User: How does this starting minibinder sit on its target, a bacterial ABC-type transport auxiliary lipoprotein component domain-containing protein?

Target: MKKYRPIRFLLLACGLSPVLAGCFGGTSPPSRFYTLAPLETRSSQLPTGRSAIISLGPVFIPDYLDRRQIVTRSGQNELIIAEFDRWGGSLADEITRSLVANLSGRLASANISVFSWQSMPLSIMGTSYRVPVSISRFDGIPGDSVVLSARWGVFAKKETTDESLLVKEAAITEKVDGQSYDAMVAAMQRALDRLGKEMGDSITARDVMKSP

Starting binder: SEDERIKRDFRFVKRLFRRIRSGDAGDFSDREKRLVERAYFYYYVNFPDTIEEFERQERERDRD

Backbone model:
């Protein structure tokens, strides 16, 4: 081997250093954070003189969704975890806040107050109901659809346990109007709005709240 | 079987839940109380048929 070959490698490395330093020192795009609940969350009313109080939650989500990164589906068996597009808080909390806001608006005319299960004191006076929600799917496909599959129940608070009044399933598909995460989150918000509508309609049905 | 394991586990969770509701759980932290309540409702929404059967059997036992 010729003696100046090490010098050639050194010069080549030095000649590539500005280019490689640019590649190694490249900036990451800023992360974007998304919410499902309104930025301004309004409690429906102070807890006074109401016909009923609903504690919404717990909200259960699948493990593959239980992360800060937004997860999308690229096929039947492939998930894409976004590096720079994230939920502003835990997804379960975002879903909870979205449903609380939606149901509070829908149930206000029935004089029913809705609170998050996590913020609800166990000693609240008056007629209390608990509404747990289990999300089995909340899959977004950019440019295509959001699929929301959930099971939820209404439980009447009793002295030592809760009594099951209703258990229902929901299957909701919303169109995604574009390829962006903004379009996907908007579709996810619409899916939760439809779930809130189904829940509110079922809760105000005469037989559910009137029986026991 | 899986149903019998679910019922056995739920019976334990329900016992803890009853202690919390009756105020006989002073040794539980607030976090532990929330975990028990979360577990209680987990069974109802994820295994509704099994838990409905469990509760039916409990009502029949209480009637006897």
């Amino acid at each position: 081997m010729k003696k100046y070959r090490p010098i050639r490698f050194l010069l080549l490395a030095c000649g590539l250093s500005p280019v490689l330093a640019g590649c190694f020192g490249g900036t990451s795009p800023p992360s974007r954070f998304y919410t499902l609940a309104p930025l301004e969350t309004r409690s429906s009313q102070l807890p006074t003189g109401r016909s009923a109080i609903i504690s919404l939650g717990p909200v259960f989500i699948p493990d593959y969704l239980d992360r800060r990164q937004i997860v999308t589906r690229s096929g039947q068996n492939e998930l894409i975890i976004a590096e720079f597009d994230r939920w502003g808080g835990s997804l379960a909390d975002e879903i909870t806040r979205s449903l609380v806001a939606n149901l509070s608006g829908r149930l206000a005319s029935a004089n029913i107050s809705v609170f998050s299960w996590q913020s609800m004191p166990l000693s609240i006076m008056g007629t209390s109901y608990r509404v747990p929600v289990s999300i089995s799917r909340f899959d977004g496909i950019p440019g295509d659809s959001v699929v929301l599959s959930a099971r939820w129940g209404v439980f009447a608070k009793k002295e030592t346990t809760d009594e099951s009044l209703l258990v229902k399933e929901a299957a909701i598909t919303e169109k995604v109007d574009g390829q962006s995460y903004d379009a996907m989150v908007a579709a996810m918000q619409r899916a939760l709005d439809r779930l809130g509508k189904e829940m509110g309609d079922s809760i105000t049905a005469r037989d559910v709240m009137k029986s026991p | 079987s899986e149903d019998e394991r679910i019922k056995r586990d739920f019976r334990f969770v329900k016992r803890l839940f009853r202690r919390i509701r009756s105020g006989d759980a002073g040794d539980f932290s607030d976090r532990e109380k929330r975990l028990v309540e979360r577990a209680y409702f987990y069974y109802y929404v994820n295994f509704p048929d099994t838990i409905e059967e469990f509760e039916r059997q409990e009502r029949e036992r209480d009637r006897d």

Expert: All structures and binding effects here come from computation, not measurement. The binder's second helix lies across the target's strands and loops, with Phe41 against target Pro58, Arg130, Pro132, Phe155 and Asp162. Binder Arg38, Tyr42 and Val45 touch target Phe60. From the first helix, Arg21 forms a salt bridge with target Asp162.

User: What happens in the first trial, R18E + Y42L?

Expert: The modelled interaction gets much weaker, so the starting design remains the current lead. Binder Arg18 originally rests on target Thr161, and Tyr42 on target Phe60. Reversing a charge or losing an aromatic ring could matter, but the variant has no reliable pose to show which.

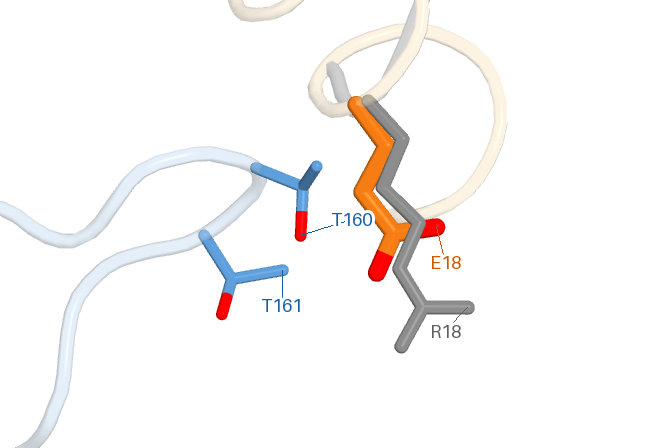
R18E near target Thr160 and Thr161, with the variant overlaid on the earlier pose (old side chain gray, new orange, target residues blue). Each close-up shows one of several predicted models, with close polar atoms joined by dashes; some don't hold up in repeat predictions, and the text doesn't count them.

User: What about F41L + Y42E?

Expert: This pair is predicted to weaken binding greatly and is dropped. The second helix loses the rings that meet target Phe155 and Phe60. Leucine covers less surface, and glutamate probably suits a nonpolar patch poorly, though the new pose is too uncertain to interpret.

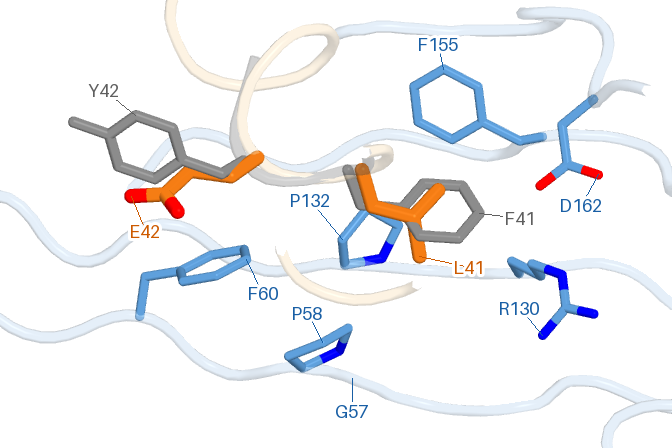
F41L and Y42E with target Pro58, Phe60, Pro132 and Phe155.

User: And R34S + R38V + F41L?

Expert: Predicted binding is far weaker, and the lead stays. Binder Arg34 normally lies on target Trp117 and hydrogen-bonds to the Gln118 backbone, while Arg38 covers target Pro58 and Phe60. All three replacements are smaller and may leave gaps, but no dependable pose emerges.

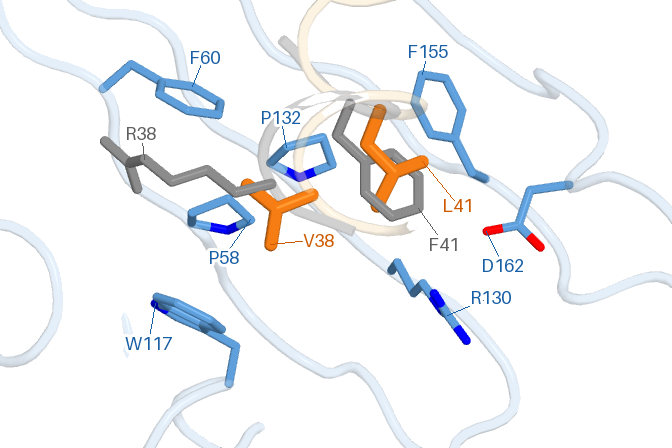
F41L and R38V with target Pro58, Phe60, Trp117 and Phe155.

User: How does E37L + Y40F + F41V fare?

Expert: The modelled interaction weakens sharply, so these are discarded. In the lead, Glu37 touches target Trp117, and Tyr40 grazes target Thr161 and Asp162. The variant cannot be placed confidently. Shrinking Phe41 is a recurring suspect, although it never changes alone.

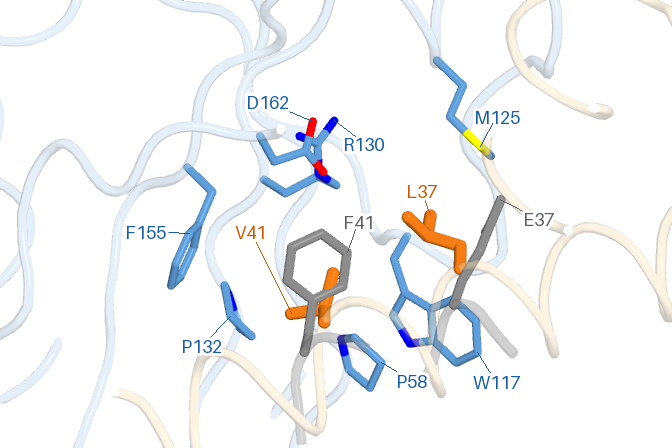
F41V and E37L with target Trp117, Arg130, Pro132 and Phe155.

User: What does F17Y + Y40L do?

Expert: It is predicted to strengthen binding and becomes the current lead. Binder Phe17 simply rests against target Thr161 and Asp162, whereas Tyr17 adds a hydroxyl that hydrogen-bonds to Asp162. Leu40 gives up tyrosine's marginal contact, and binder Arg21 gains a hydrogen bond to the target's Thr161 backbone. A donor beside the aspartate plausibly helps, though the mutations come together.

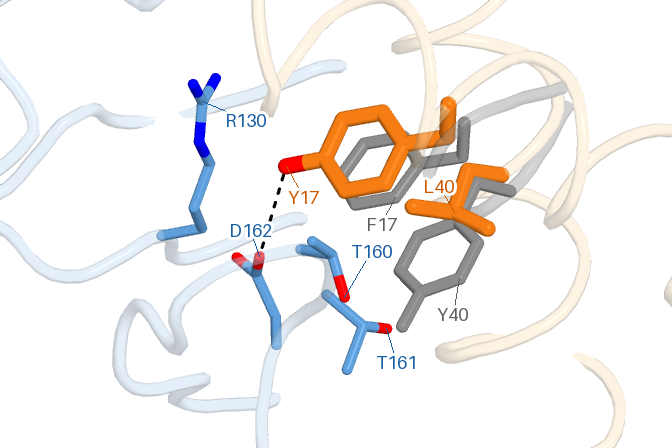
F17Y and Y40L with target Thr160, Thr161 and Asp162.

User: What follows from S22A + R38Y + L40Y?

Expert: The modelled interaction gets much weaker, and the lead is unchanged. Binder position 22 has no lasting target contact either way. Tyr38 keeps arginine's contacts with target Pro58 and Phe60 but loses Trp117, while Tyr40 brushes target Thr161 and Asp162. These modest differences do not explain so large a drop.

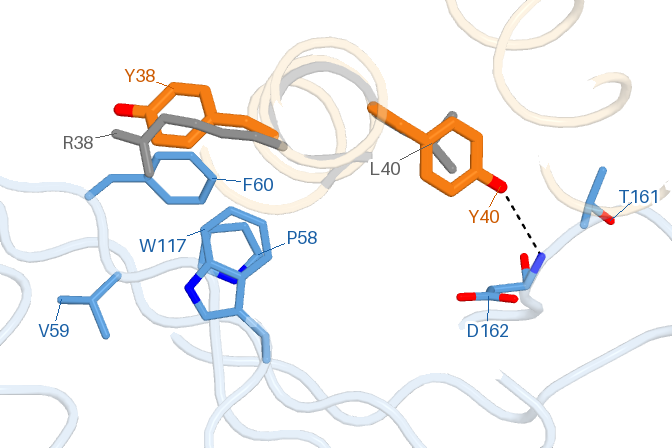
R38Y and L40Y with target Pro58, Phe60, Trp117 and Asp162.

User: How about Y17R + K33L + E37R?

Expert: These are predicted to weaken binding and are left behind. Binder Arg17 only skims target Thr160, losing tyrosine's bond to Asp162. Leu33 loses lysine's contact with target Leu122. Glu37 in this lead touches target Trp117 and forms a salt bridge with Arg130; Arg37 does neither, perhaps because like charges repel.

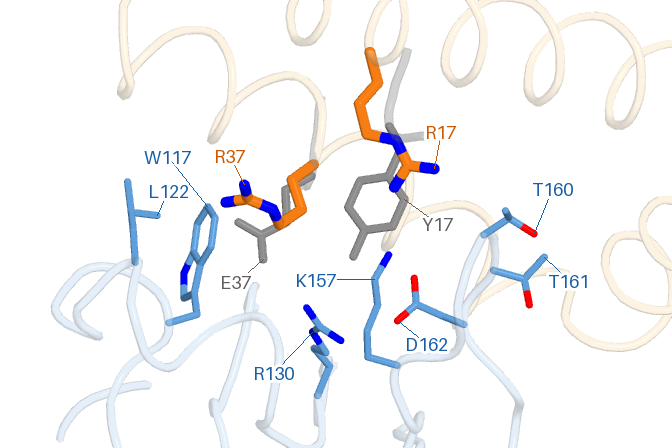
Y17R and E37R with target Trp117, Arg130, Thr160 and Asp162.

User: What comes of F28M + L40Y + Y44R?

Expert: The modelled interaction gets stronger, and all three carry forward into the current lead. Binder Arg44 keeps tyrosine's packing on target Phe155 and adds a hydrogen bond to the Asp162 backbone. Its long chain and polar tip seem suited to doing both, though its contribution is not isolated. The restored Tyr40 grazes target Asp162, and loop position 28 has no steady target contact before or after.

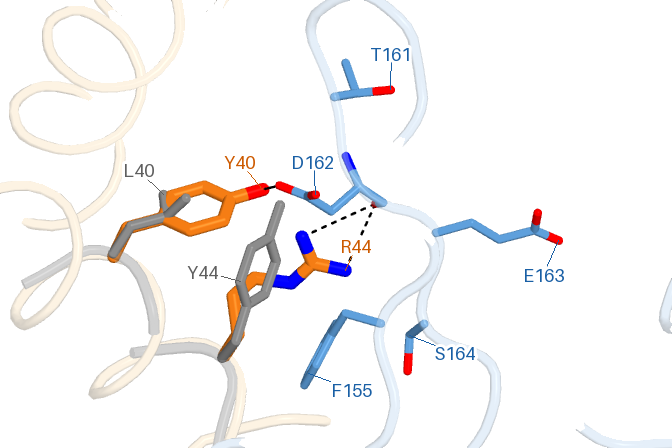
Y44R and L40Y with target Phe155, Thr161 and Asp162.

User: And Y17F + Y40K?

Expert: Predicted binding weakens greatly, so the lead stands. Binder Lys40 turns a glancing contact into a salt bridge with target Asp162, but Phe17 loses tyrosine's packing and hydrogen bond there. The pose shifts, and binder Arg21 lets go of target Lys157 and the Lys158 backbone. The new charge pair apparently cannot make up for that.

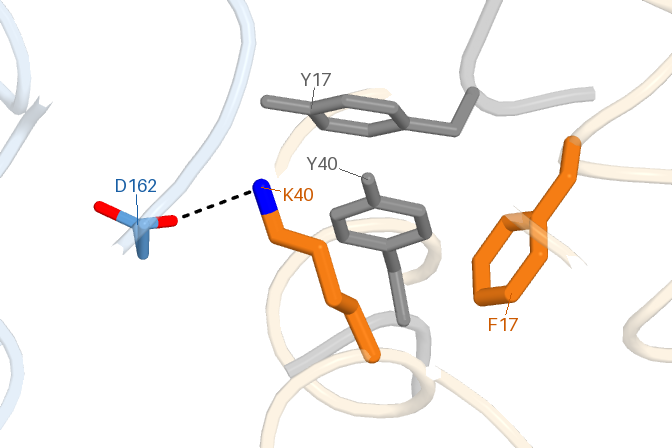
Y17F and Y40K near target Asp162, with the old binder overlaid on the new pose.

User: What is the effect of L16A + R38Y?

Expert: The modelled interaction is about the same, and the lead is retained. Neither leucine nor alanine at binder position 16 engages the target. Tyr38 covers target Pro58 and Phe60 as arginine does and also reaches Trp117, suggesting that a ring can substitute for arginine's long chain.

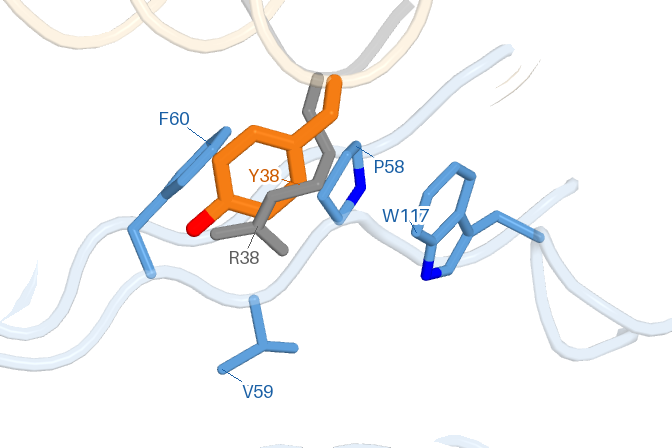
R38Y with target Pro58, Val59, Phe60 and Trp117.

User: What if the pair is R38Y + E55F?

Expert: Predicted binding is essentially unchanged, so neither is adopted. Binder Tyr38 again adds target Trp117 to its contacts, while position 55, in the third helix, stays clear of the target. Binder Arg34 gains hydrogen bonds to the target's Trp117 and Met120 backbones but sits near the like-charged Arg130, which may offset them.

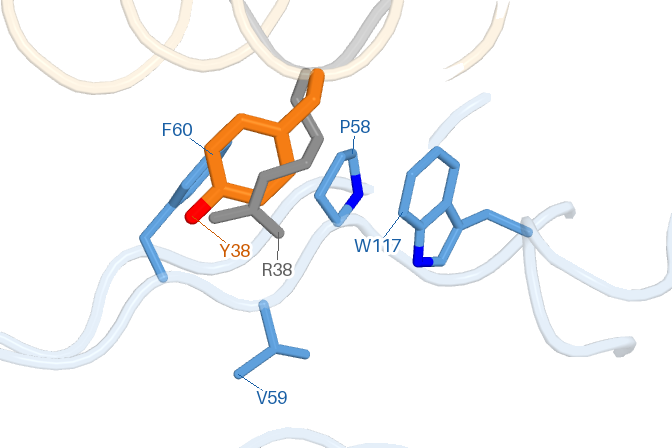
R38Y beside target Pro58, Phe60 and Trp117.

User: How does Y40K + R44V turn out?

Expert: It is predicted to weaken binding substantially and is set aside. Binder Val44 still touches target Phe155 but cannot make arginine's hydrogen bond. Lys40 again pairs with target Asp162, the pose moves, and Tyr17 loses its hold on that aspartate. Lysine may compete with the existing partners, though neither Lys40 trial isolates it.

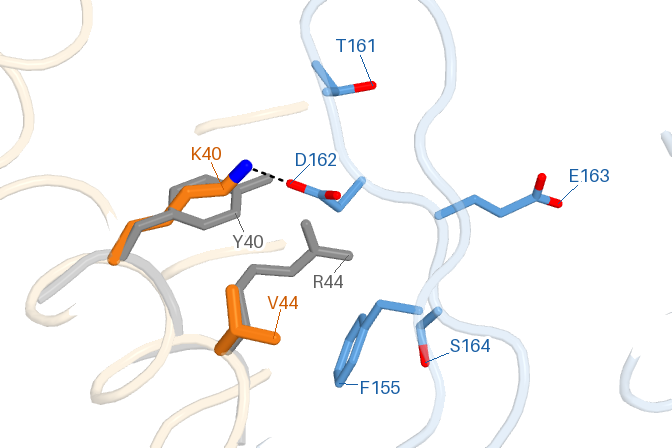
R44V and Y40K with target Phe155, Thr161 and Asp162.

User: What about E37V + F41W + V45N?

Expert: The modelled interaction becomes far weaker, leaving the lead in place. Binder position 37 trades target Leu122 for Trp117, and Trp41 keeps phenylalanine's contacts while adding target Phe60. Asn45 hydrogen-bonds to target Ser134 but gives up valine's packing on Phe60, Pro132, Arg151 and Trp152. Binder Asn46 also loses Ser134, and Arg44 leaves Phe155. Lost nonpolar packing or crowding by tryptophan could be responsible.

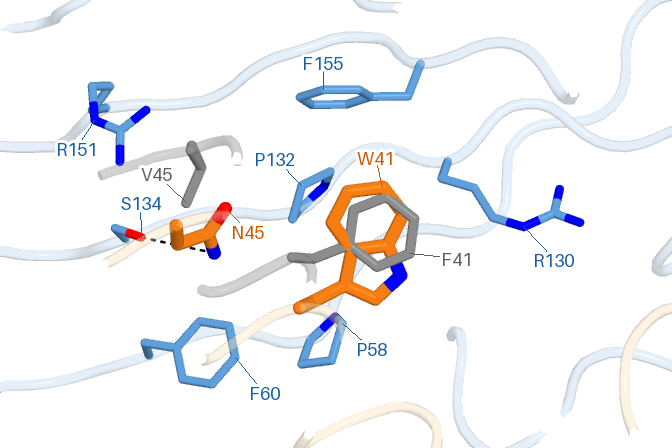
F41W and V45N with target Phe60, Pro132, Ser134 and Phe155.

User: And E37M + N46M?

Expert: They are predicted to weaken binding greatly and are not kept. Binder position 37 moves from target Leu122 to Met125. Met46 retains the backbone hydrogen bond to target Arg151 but lacks the amide that bonds to Ser134. Neighbouring Val45 loses target Phe60 and Trp152, so Asn46 may help seat this end of the helix.

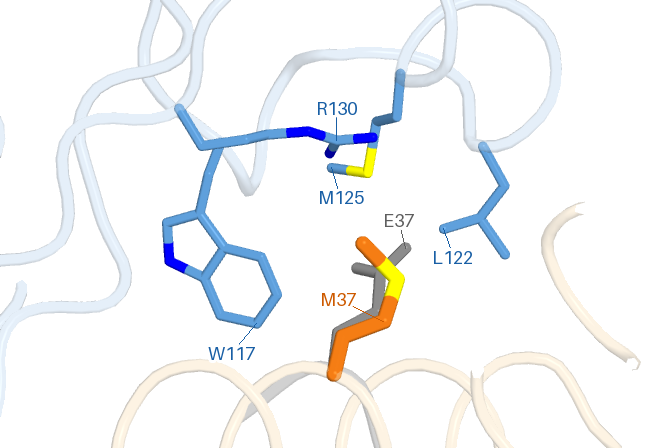
E37M with target Trp117, Leu122, Met125 and Arg130.

User: What does K14S + L35M + R38Y do?

Expert: Predicted binding holds roughly level, and the lead stays. Binder positions 14 and 35 have no persistent target contact with either side chain. Tyr38 keeps target Pro58 and Phe60 and adds Trp117, again without a net gain.

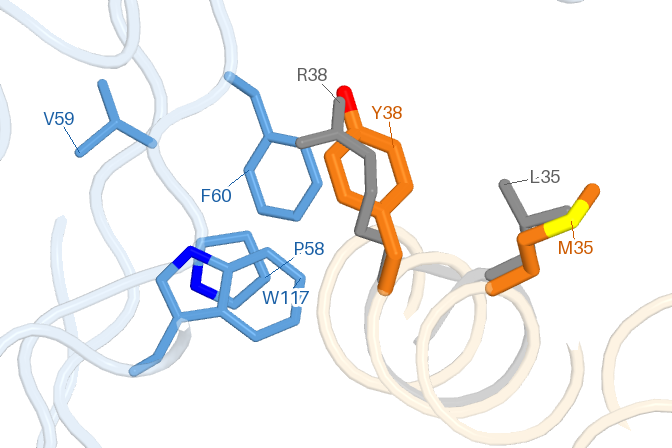
R38Y and L35M with target Pro58, Phe60 and Trp117.

User: How does R38W + Y40F fare?

Expert: The modelled interaction gets much weaker, so both are dropped. Binder Trp38 keeps target Pro58 and Phe60 and adds Trp117, much as tyrosine does, while Phe40 grazes target Asp162 like Tyr40. The contacts leave this result unexplained.

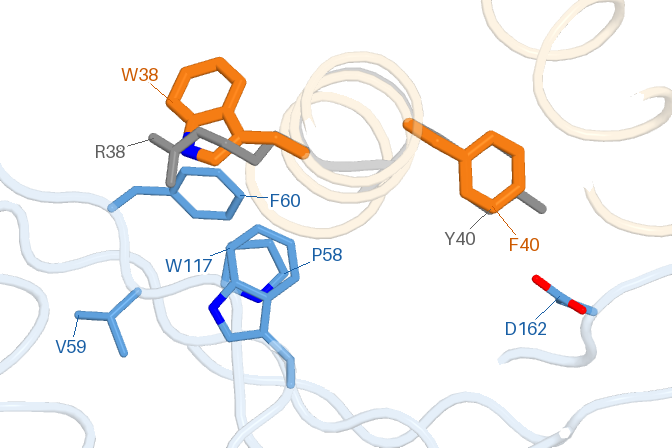
R38W and Y40F with target Pro58, Phe60, Trp117 and Asp162.

User: Which design is best overall?

Expert: The lead formed by F28M + L40Y + Y44R. It differs from the start by F17Y + F28M + Y44R and is predicted to bind far more strongly, with a confidently modelled interface.

Final binder: SEDERIKRDFRFVKRLYRRIRSGDAGDMSDREKRLVERAYFYYRVNFPDTIEEFERQERERDRD

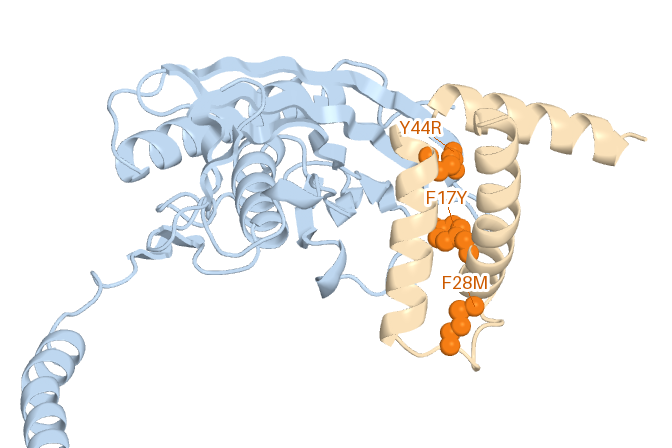
The final complex, with the target pale blue, the binder pale orange and side chains that differ from the start as orange spheres.

User: What does this target want from a binder?

Expert: The predictions favor a closely packed second helix with polar anchors around it. Binder Phe41 lies against target Pro58, Pro132 and Phe155, while Tyr42 and the small, nonpolar Val45 cover target Phe60. Position 38 takes arginine or, in the best design's setting, tyrosine. Arg34 rests on target Trp117, and Asn46 bonds to target Ser134.

Around target Asp162, they favor hydrogen-bond donors: binder Tyr17 and Arg21 for its side chain, and Arg44 for its backbone.

Since the mutations come in groups, the cautions are inferences. Avoid resizing Phe41, losing the ring at 42, making 45 polar, replacing Glu37 or Asn46, and placing lysine at 40. An added salt bridge or aromatic contact is no guarantee of stronger predicted binding, especially when established contacts are lost.